# Substitutions in a minibinder against a DUF86 domain-containing protein

The target was a DUF86 domain-containing protein from Chloroflexota.

Target sequence: MTRGLYMRRSPERDRVHLLRMRDAAQYAQQFAAGREIEELNTDIQFRMALVKAVELIGESARRTSDELRSQQPQLPWKKMIGMRNVLVHNYWAIEQDEFWDAVQNHIPALITELERLIELENKRRTE

Starting binder sequence: NDEELFQFFSLADELYDTAEKNGKPDEKDLEILKKMAEKLKKQFKKDGNGLMVKFIEDFVEDFLQ

Co-folded model of the target and the binder:
């Protein structure tokens, strides 16, 4: 088997993308900690950092294999990738209430699930 | 500052787009991004914002792969 197939999106690279998703989600959670939704409109640096962290969640999700996504349908793959697409092309188009809800109420569960998946991948690689 | 952070993320978005279309990022723009990142990290470190320093550091790492 040649190294050429290694350069395409494949299950072997899924661990890297899960780690990046988890790290980006942790950044989003940390940026938002102790903050209120109104600060999205009054603290530009905060807004830019949080939006970019959420964008990276979806970017990392977009890079995962079809195999991983089909095996883990409980994750909101379409929503994460869709939110990234909106943020990249039109930062101000997303509904702020929807964005804030994702950060406050869905990111903690996402992190828990990502850590479970990373652990499964670690176990599979070291078998 | 806010303007430099805005320009940094704007350049990053352009780099993502061109890398996707061309199969690799523009090397000159990537070098500019790295220099902007170092300047921003120094500013945020002076402000005591270690979280932003770490975020910018990890952000650039993703472009290097």
């Amino acid at each position: 088997m040649t190294r050429g197939l290694y350069m395409r999106r494949s299950p072997e690279r899924d661990r890297v993308h899960l780690l990046r998703m988890r790290d980006a989600a942790q950044y989003a959670q940390q940026f938002a900690a102790g903050r209120e939704i109104e600060e999205l409109n009054t603290d530009i640096q905060f807004r830019m950092a949080l939006v970019k962290a959420v964008e990276l969640i979806g970017e990392s999700a977009r890079r995962t294999s079809d195999e991983l996504r089909s095996q883990q349908p409980q994750l909101p793959w379409k929503k994460m990738i869709g939110m990234r697409n909106v943020l990249v092309h039109n930062y101000w188009a997303i509904e702020q209430d929807e964005f804030w809800d994702a950060v406050q109420n869905h990111i903690p569960a996402l992190i828990t699930e990502l850590e479970r998946l990373i652990e499964l991948e670690n176990k599979r690689r070291t078998e | 500052n806010d303007e430099e952070l805005f320009q940094f993320f704007s350049l990053a978005d352009e780099l993502y787009d061109t890398a996707e279309k061309n199969g690799k990022p523009d090397e000159k723009d990537l070098e500019i991004l790295k220099k902007m990142a170092e300047k921003l990290k120094k500013q945020f470190k002076k402000d005591g914002n270690g979280l932003m320093v770490k975020f910018i550091e990890d952000f650039v790492e993703d472009f290097l792969q």

All structures and binding outcomes described here were computed by a model, and none was measured.

## Trial 1

The starting binder, the initial running best, received Y to N at position 16 and M to D at position 52. Y16, in helix 1, had grazed target L56 and R63, while M52, in helix 3, had packed against target F31 and A49.

The predicted outcome was a large loss, and neither substitution was kept. N16 only brushed the target, and D52 made no stable contact. Placing a charge beside a nonpolar patch was probably costly, although the two substitutions were not separated.

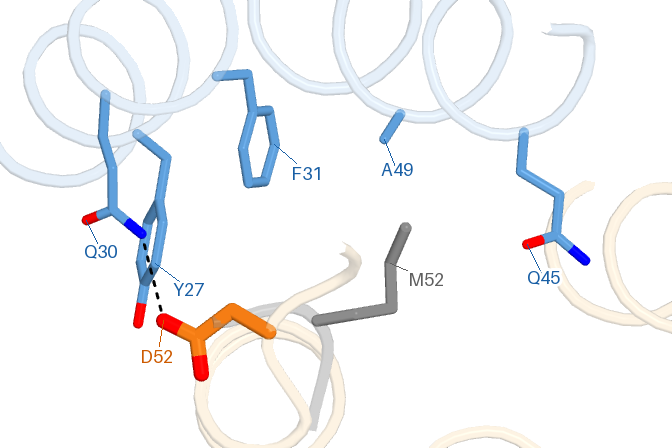
M to D at binder position 52, with the old side chain gray, the new one orange, and target residues including F31 and A49 blue. Throughout, dashed lines are the polar contacts of just the one model drawn; the description keeps to bonds found in a majority of the models.

## Trial 2

The binder substitutions were E to D at position 20 (helix 1) and F to K at position 59 (helix 3). E20 had formed a salt bridge with target R62, and F59 had rested on target K52 and L56.

The variant was predicted to be far less able to bind and was discarded. It could not be placed reliably on the target, so its contacts were unknown. Lysine may have been ill suited to a site between a leucine and another lysine.

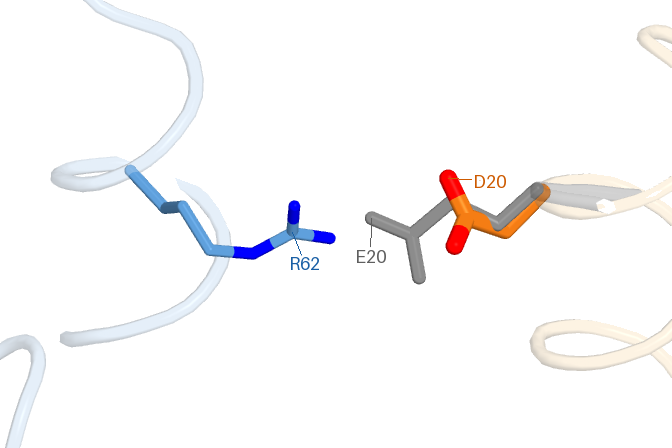
E to D at binder position 20 near target R62, with the variant superimposed on the earlier design's pose.

## Trial 3

Binder helix 3 received M to I at position 52 and D to M at position 58. M52 had lain against target F31 and A49, and D58 had packed on and hydrogen-bonded to target Y27.

The target was expected to find this an essentially unchanged partner, and the running best stood. In a shifted pose, I52 only skimmed its patch, whereas M58 packed against target R20 and Y27. New packing may have offset the lost interactions.

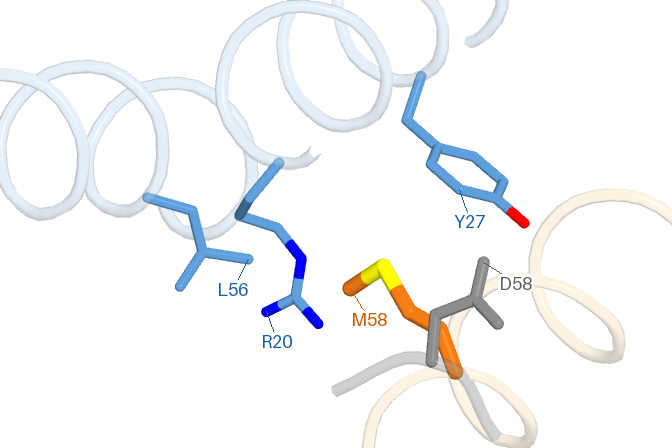
D to M at binder position 58, with target R20, Y27 and L56.

## Trial 4

This trial combined L to K at position 5 (helix 1) with F to Y at position 59. Binder L5 had packed against target Q45 and M48, and binder F59 against target K52 and L56.

As modelled, the variant bound far more weakly than the running best and was dropped. K5 hydrogen-bonded to target Q45 and Y59 kept the old neighbours, so the contacts offered little explanation. Partly burying polar groups may have been the cost.

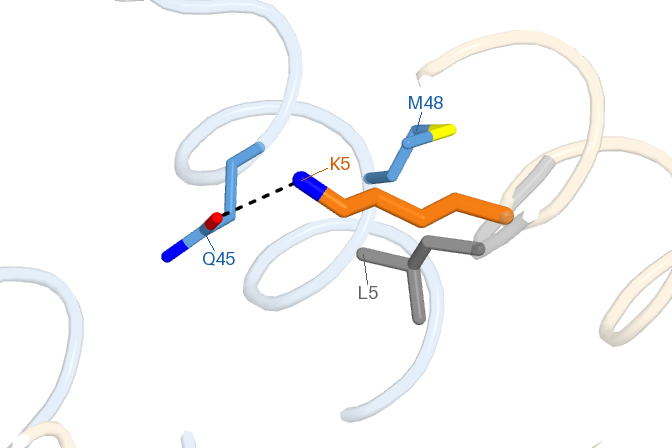
L to K at binder position 5, with target Q45 and M48.

## Trial 5

Binder helix 1 received D to N at position 2 and E to M at position 20. D2 had lightly touched target I44, Q45 and M48, and E20 had formed its salt bridge with target R62.

Relative to the running best, the predicted outcome was a gain, and both substitutions were carried forward. N2 packed against target I44, M20 grazed target Y6, M7 and R62, and binder Y16 acquired hydrogen bonds to target E59 and R62. The salt bridge appeared dispensable, and a neutral amide may have suited the isoleucine better than a charge, but neither substitution could be credited alone.

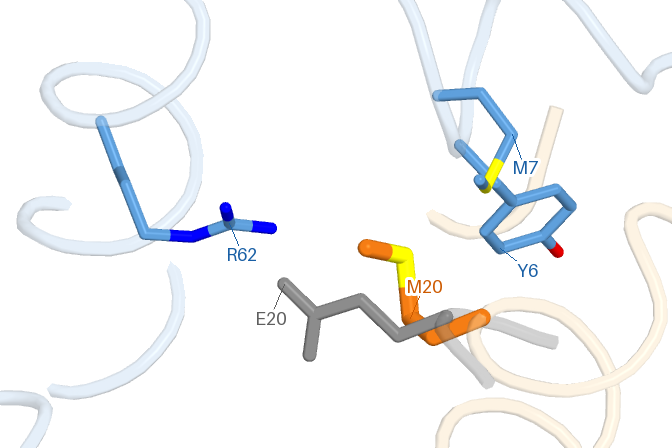
E to M at binder position 20, with target Y6, M7 and R62.

## Trial 6

The next substitutions were L to R at position 5 and F to Q at position 63 (helix 3). Binder L5 had rested on target M48, and binder F63 on target R20, D23, A24 and L56.

The pair was predicted to leave the binder much less able to bind and was rejected. No dependable pose emerged. Replacing two hydrophobic side chains with polar ones plausibly loosened both helices' hold on the target.

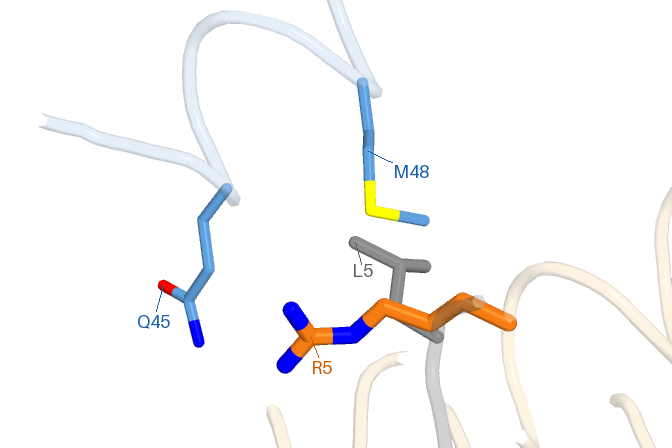
L to R at binder position 5, with target Q45 and M48.

## Trial 7

The binder received L to E at position 5 and L to D at position 64 (helix 3). L5 had packed against target M48, while L64 had made no lasting target contact.

The target was expected to find this a far looser partner, so neither was retained. E5 still reached target M48, but binder F9 no longer packed there, and D64 stayed unengaged. The charge may have disturbed the cluster around the methionine, or aspartate may have destabilised helix 3.

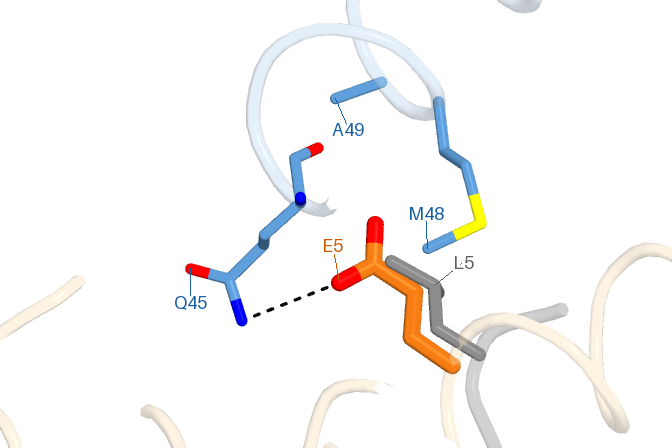
L to E at binder position 5, with target Q45, M48 and A49.

## Trial 8

This trial paired A to V at position 19 (helix 1) with F to Y at position 63. Binder A19 had lacked a consistent contact, while binder F63 had packed against target R20, D23, A24 and L56.

On evaluation, computed binding was weaker than that of the running best, which stood. V19 gained no contact. Y63 hydrogen-bonded to the backbone of target R20 but lost the packing on target D23 and A24, possibly a poor exchange.

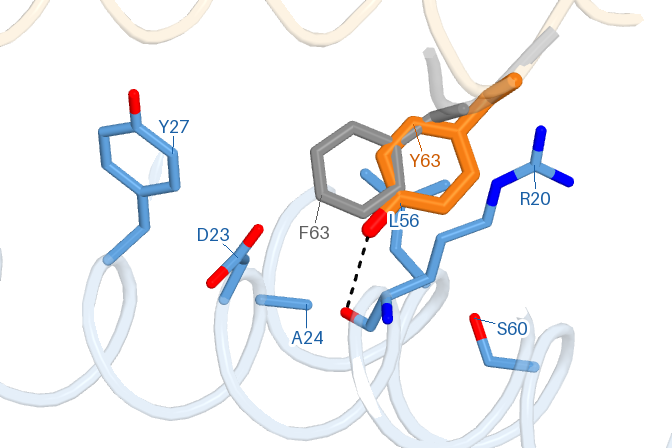
F to Y at binder position 63, with target R20, D23, A24 and L56.

## Trial 9

The binder substitutions were F to Y at position 9 (helix 1) and F to H at position 44 (helix 2). F9 had lain against target M48 and K52, and F44 against target Q45.

The predicted outcome was a heavy loss, and the pair was set aside. Y9 kept the same partners, whereas H44 scarcely reached the glutamine. Both rings had become more polar, suggesting that at least one site preferred a nonpolar ring.

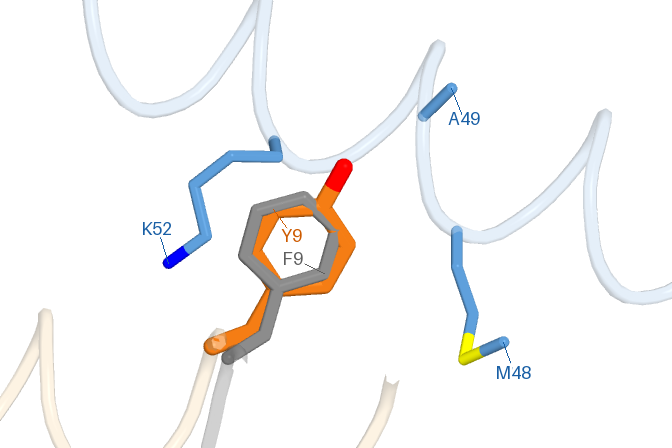
F to Y at binder position 9, with target M48, A49 and K52.

## Trial 10

The binder received D to Y at position 13 (helix 1) and F to W at position 55 (helix 3). D13 had formed a salt bridge with target K52, close to the like charge of target E55. F55 had nestled among target Y27, F31, K52, A53 and L56.

The variant was modelled as far less able to bind and was not kept. Its placement was too uncertain to assign contacts. Removal of the acid, crowding by tryptophan, or both could have been responsible.

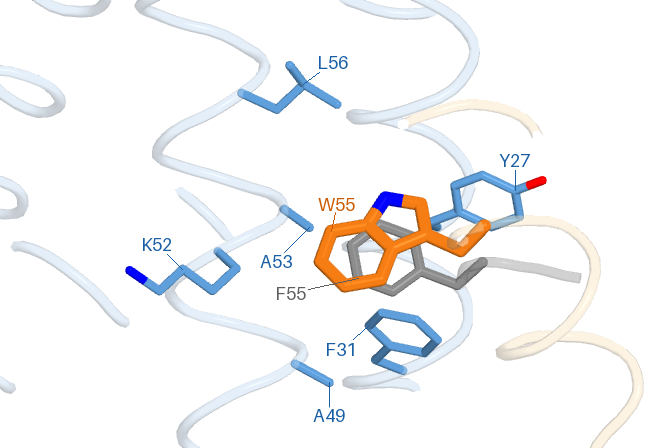
F to W at binder position 55, with target Y27, F31, K52, A53 and L56.

## Trial 11

Adjacent residues in binder helix 1 were changed, L to F at position 5 and F to L at position 6. Both had packed against target M48.

The target was expected to find the result a looser partner, and the swap was dropped. Both residues still met the methionine, with F5 adding target Q45 and L6 adding target I44. These contacts did not explain the loss, though shape may have mattered as well as hydrophobicity.

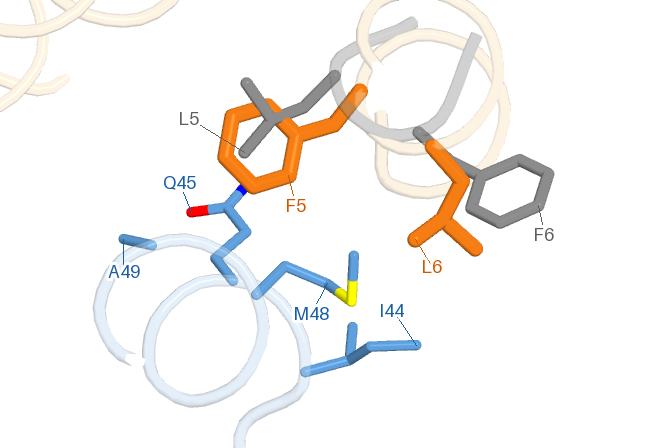
L to F at binder position 5 and F to L at position 6, with target I44, Q45 and M48.

## Trial 12

This trial combined A to Q at position 19 with F to I at position 59. Binder A19 had made no stable contact, and binder F59 had packed against target K52 and L56.

As modelled, the variant bound more strongly than the running best and replaced it. Q19 hydrogen-bonded to target R63, and I59 packed against target L56. Binder N2, F9 and Y16 gained packing, although Y16 lost its hydrogen bonds to target E59 and R62. Glutamine's reach, a closer fit around the smaller but still nonpolar isoleucine, or both may have helped.

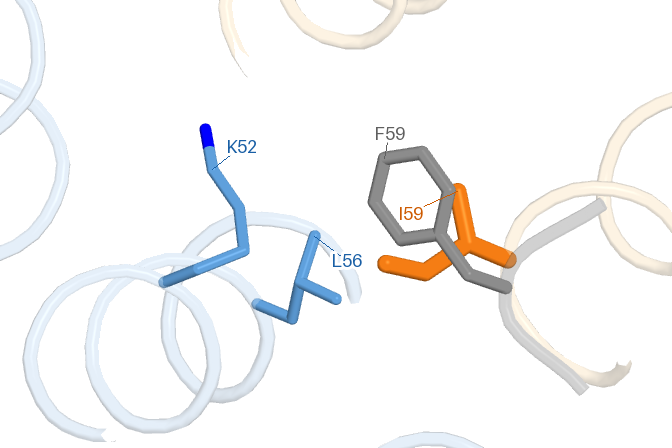
F to I at binder position 59, with target K52 and L56.

## Trial 13

The binder substitutions were K to E at position 21 (helix 1) and F to Y at position 44. K21 had grazed target M7, and F44 had rested on target Q45.

Against the running best, the predicted outcome was a wash, and neither was adopted. E21 held no contact, while Y44 hydrogen-bonded to target Q45. That bond may simply have substituted for the earlier packing.

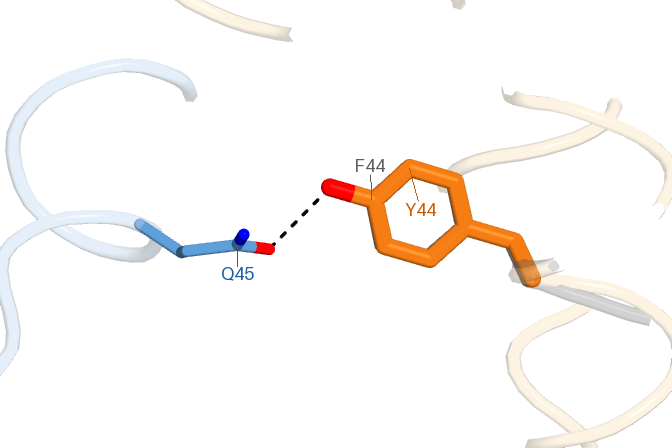
F to Y at binder position 44, with target Q45.

## Trial 14

Binder helix 1 received N to E at position 2 and D to E at position 17. N2 had packed against target I44 and M48, and D17 had formed salt bridges with target R62 and R84.

The variant was predicted to be about as able to bind as the running best, which was retained. E2 still met target I44, and E17 preserved both salt bridges. The flexible arginines could apparently accommodate either length of acid.

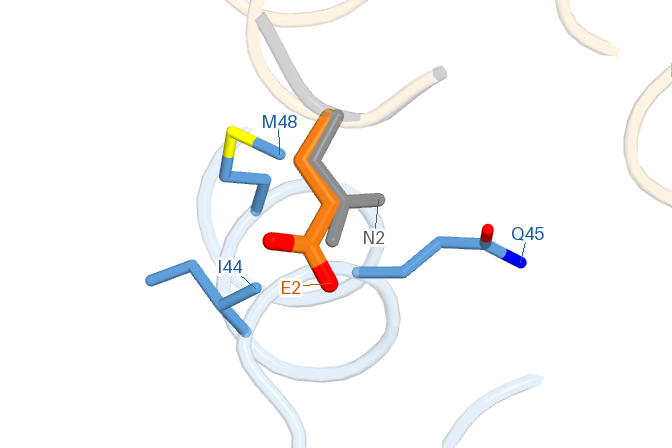
N to E at binder position 2, with target I44, Q45 and M48.

## Trial 15

The binder received D to K at position 17 and F to L at position 55. D17 had paired with target R62 and R84, and F55 had contacted target Y27, F31, K52, A53 and L56.

The target was expected to find this a looser partner, and both were discarded. K17 lost the salt bridges, and L55 packed only against target Y27 and F31. Charge repulsion and an underfilled pocket were both plausible causes.

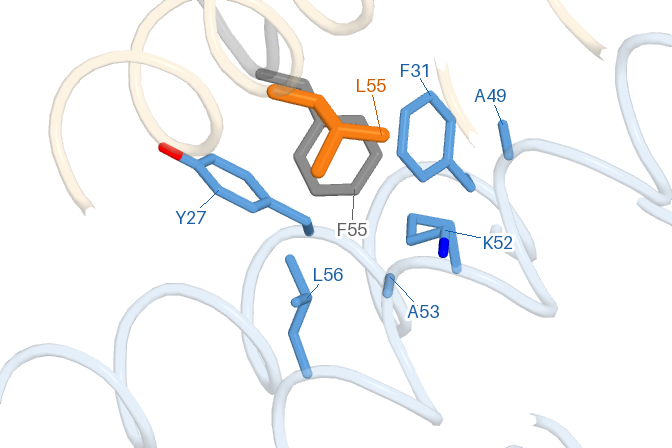
F to L at binder position 55, with target Y27, F31, K52, A53 and L56.

## Trial 16

Binder helix 3 received F to W at position 55 and D to E at position 62. F55 had occupied the pocket bordered by target Y27, F31 and L56, and D62 had formed a salt bridge with target R20.

Computed binding was far weaker than that of the running best, which stood. E62 kept the salt bridge, but W55 exchanged target L56 for A49, the pose shifted, and binder F6 and F9 lost their packing on target M48. The larger ring probably levered helix 1 out of place, although it was never tested alone.

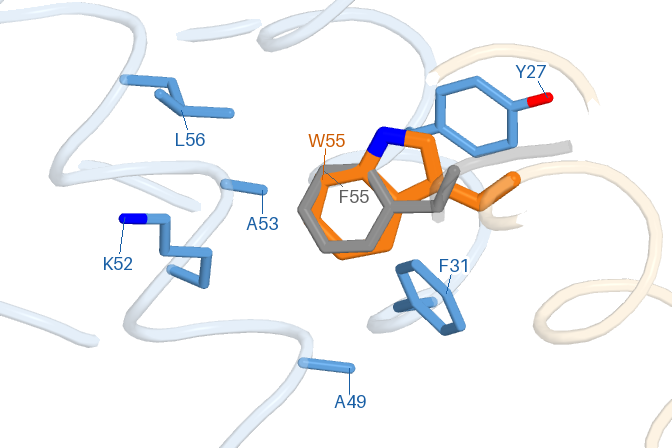
F to W at binder position 55, with target Y27, F31, A49 and L56.

## Trial 17

This trial paired L to R at position 5 with L to F at position 51 (helix 3). Binder L5 had packed against target M48, and binder L51 against target Y27, Q30 and F31.

The predicted outcome was a large loss, and the pair was rejected. The binder shifted, with F51 keeping the same neighbours and R5 resting on target Q45 instead of M48. As in other variants charged at position 5, loss of the leucine's hydrophobic fit was a likely contributor.

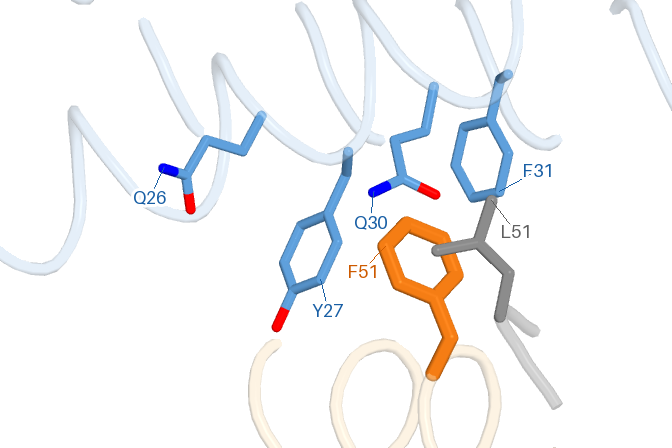
L to F at binder position 51, with target Y27, Q30 and F31.

## Trial 18

The binder substitutions were N to H at position 2 and K to H at position 24, in a loop. N2 had packed against target I44 and M48, while K24 had no persistent contact.

The variant was predicted to be about equally able to bind and was not adopted. H2 still packed against target I44, and H24 remained unengaged, suggesting that both positions were tolerant.

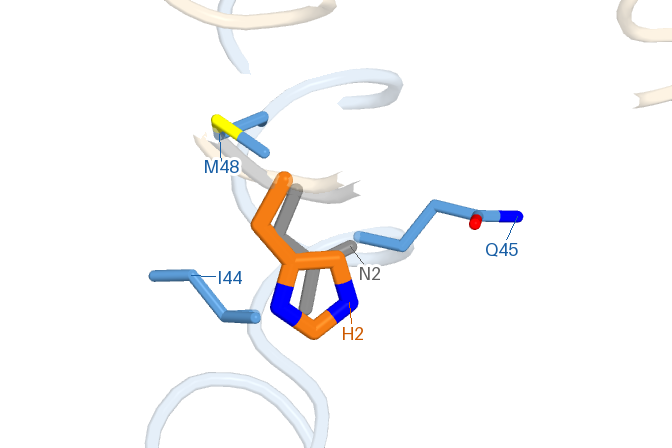
N to H at binder position 2, with target I44, Q45 and M48.

## The resulting design

The best design overall came from trial 12 and was predicted to bind better than the start. It carried D to N at position 2, A to Q at position 19, E to M at position 20 and F to I at position 59.

Final binder sequence: NNEELFQFFSLADELYDTQMKNGKPDEKDLEILKKMAEKLKKQFKKDGNGLMVKFIEDIVEDFLQ

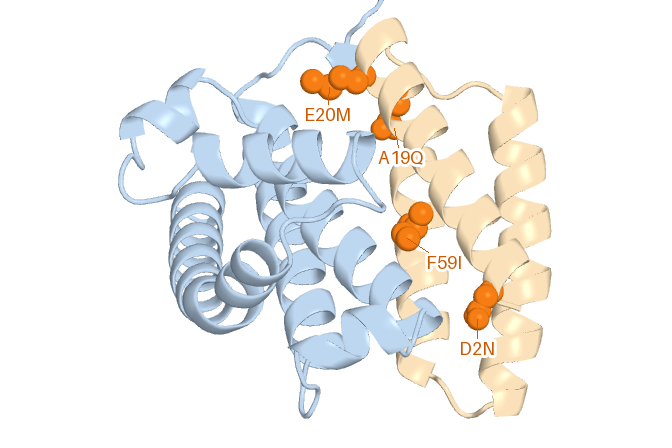
The whole final complex, with the target pale blue, the binder pale orange, and side chains that differ from the start as orange spheres.

Because substitutions came in pairs, preferences at single positions remained inferences. The predictions favored two hydrophobic groups on the binder: L5, F6 and F9 around target M48, and L51, M52, F55 and I59 across target Y27, F31, A49 and L56. Phenylalanine seemed the best size at position 55, and a compact nonpolar side chain suited position 59.

Around this core, the favored design set acids against target bases: binder D13 against K52, D17 against R62 and R84, and D62 against R20. Binder Q19 supplied a hydrogen bond to target R63. Binder position 2 accepted several polar side chains, and position 44 appeared to accept phenylalanine or tyrosine.

The predictions argued against charge at binder positions 5, 52 and 59, added polarity at positions 9, 59 and 63, a larger or smaller residue at position 55, and a base at position 17. They favored polar contacts added at the rim while the hydrophobic core stayed nonpolar and closely fitted.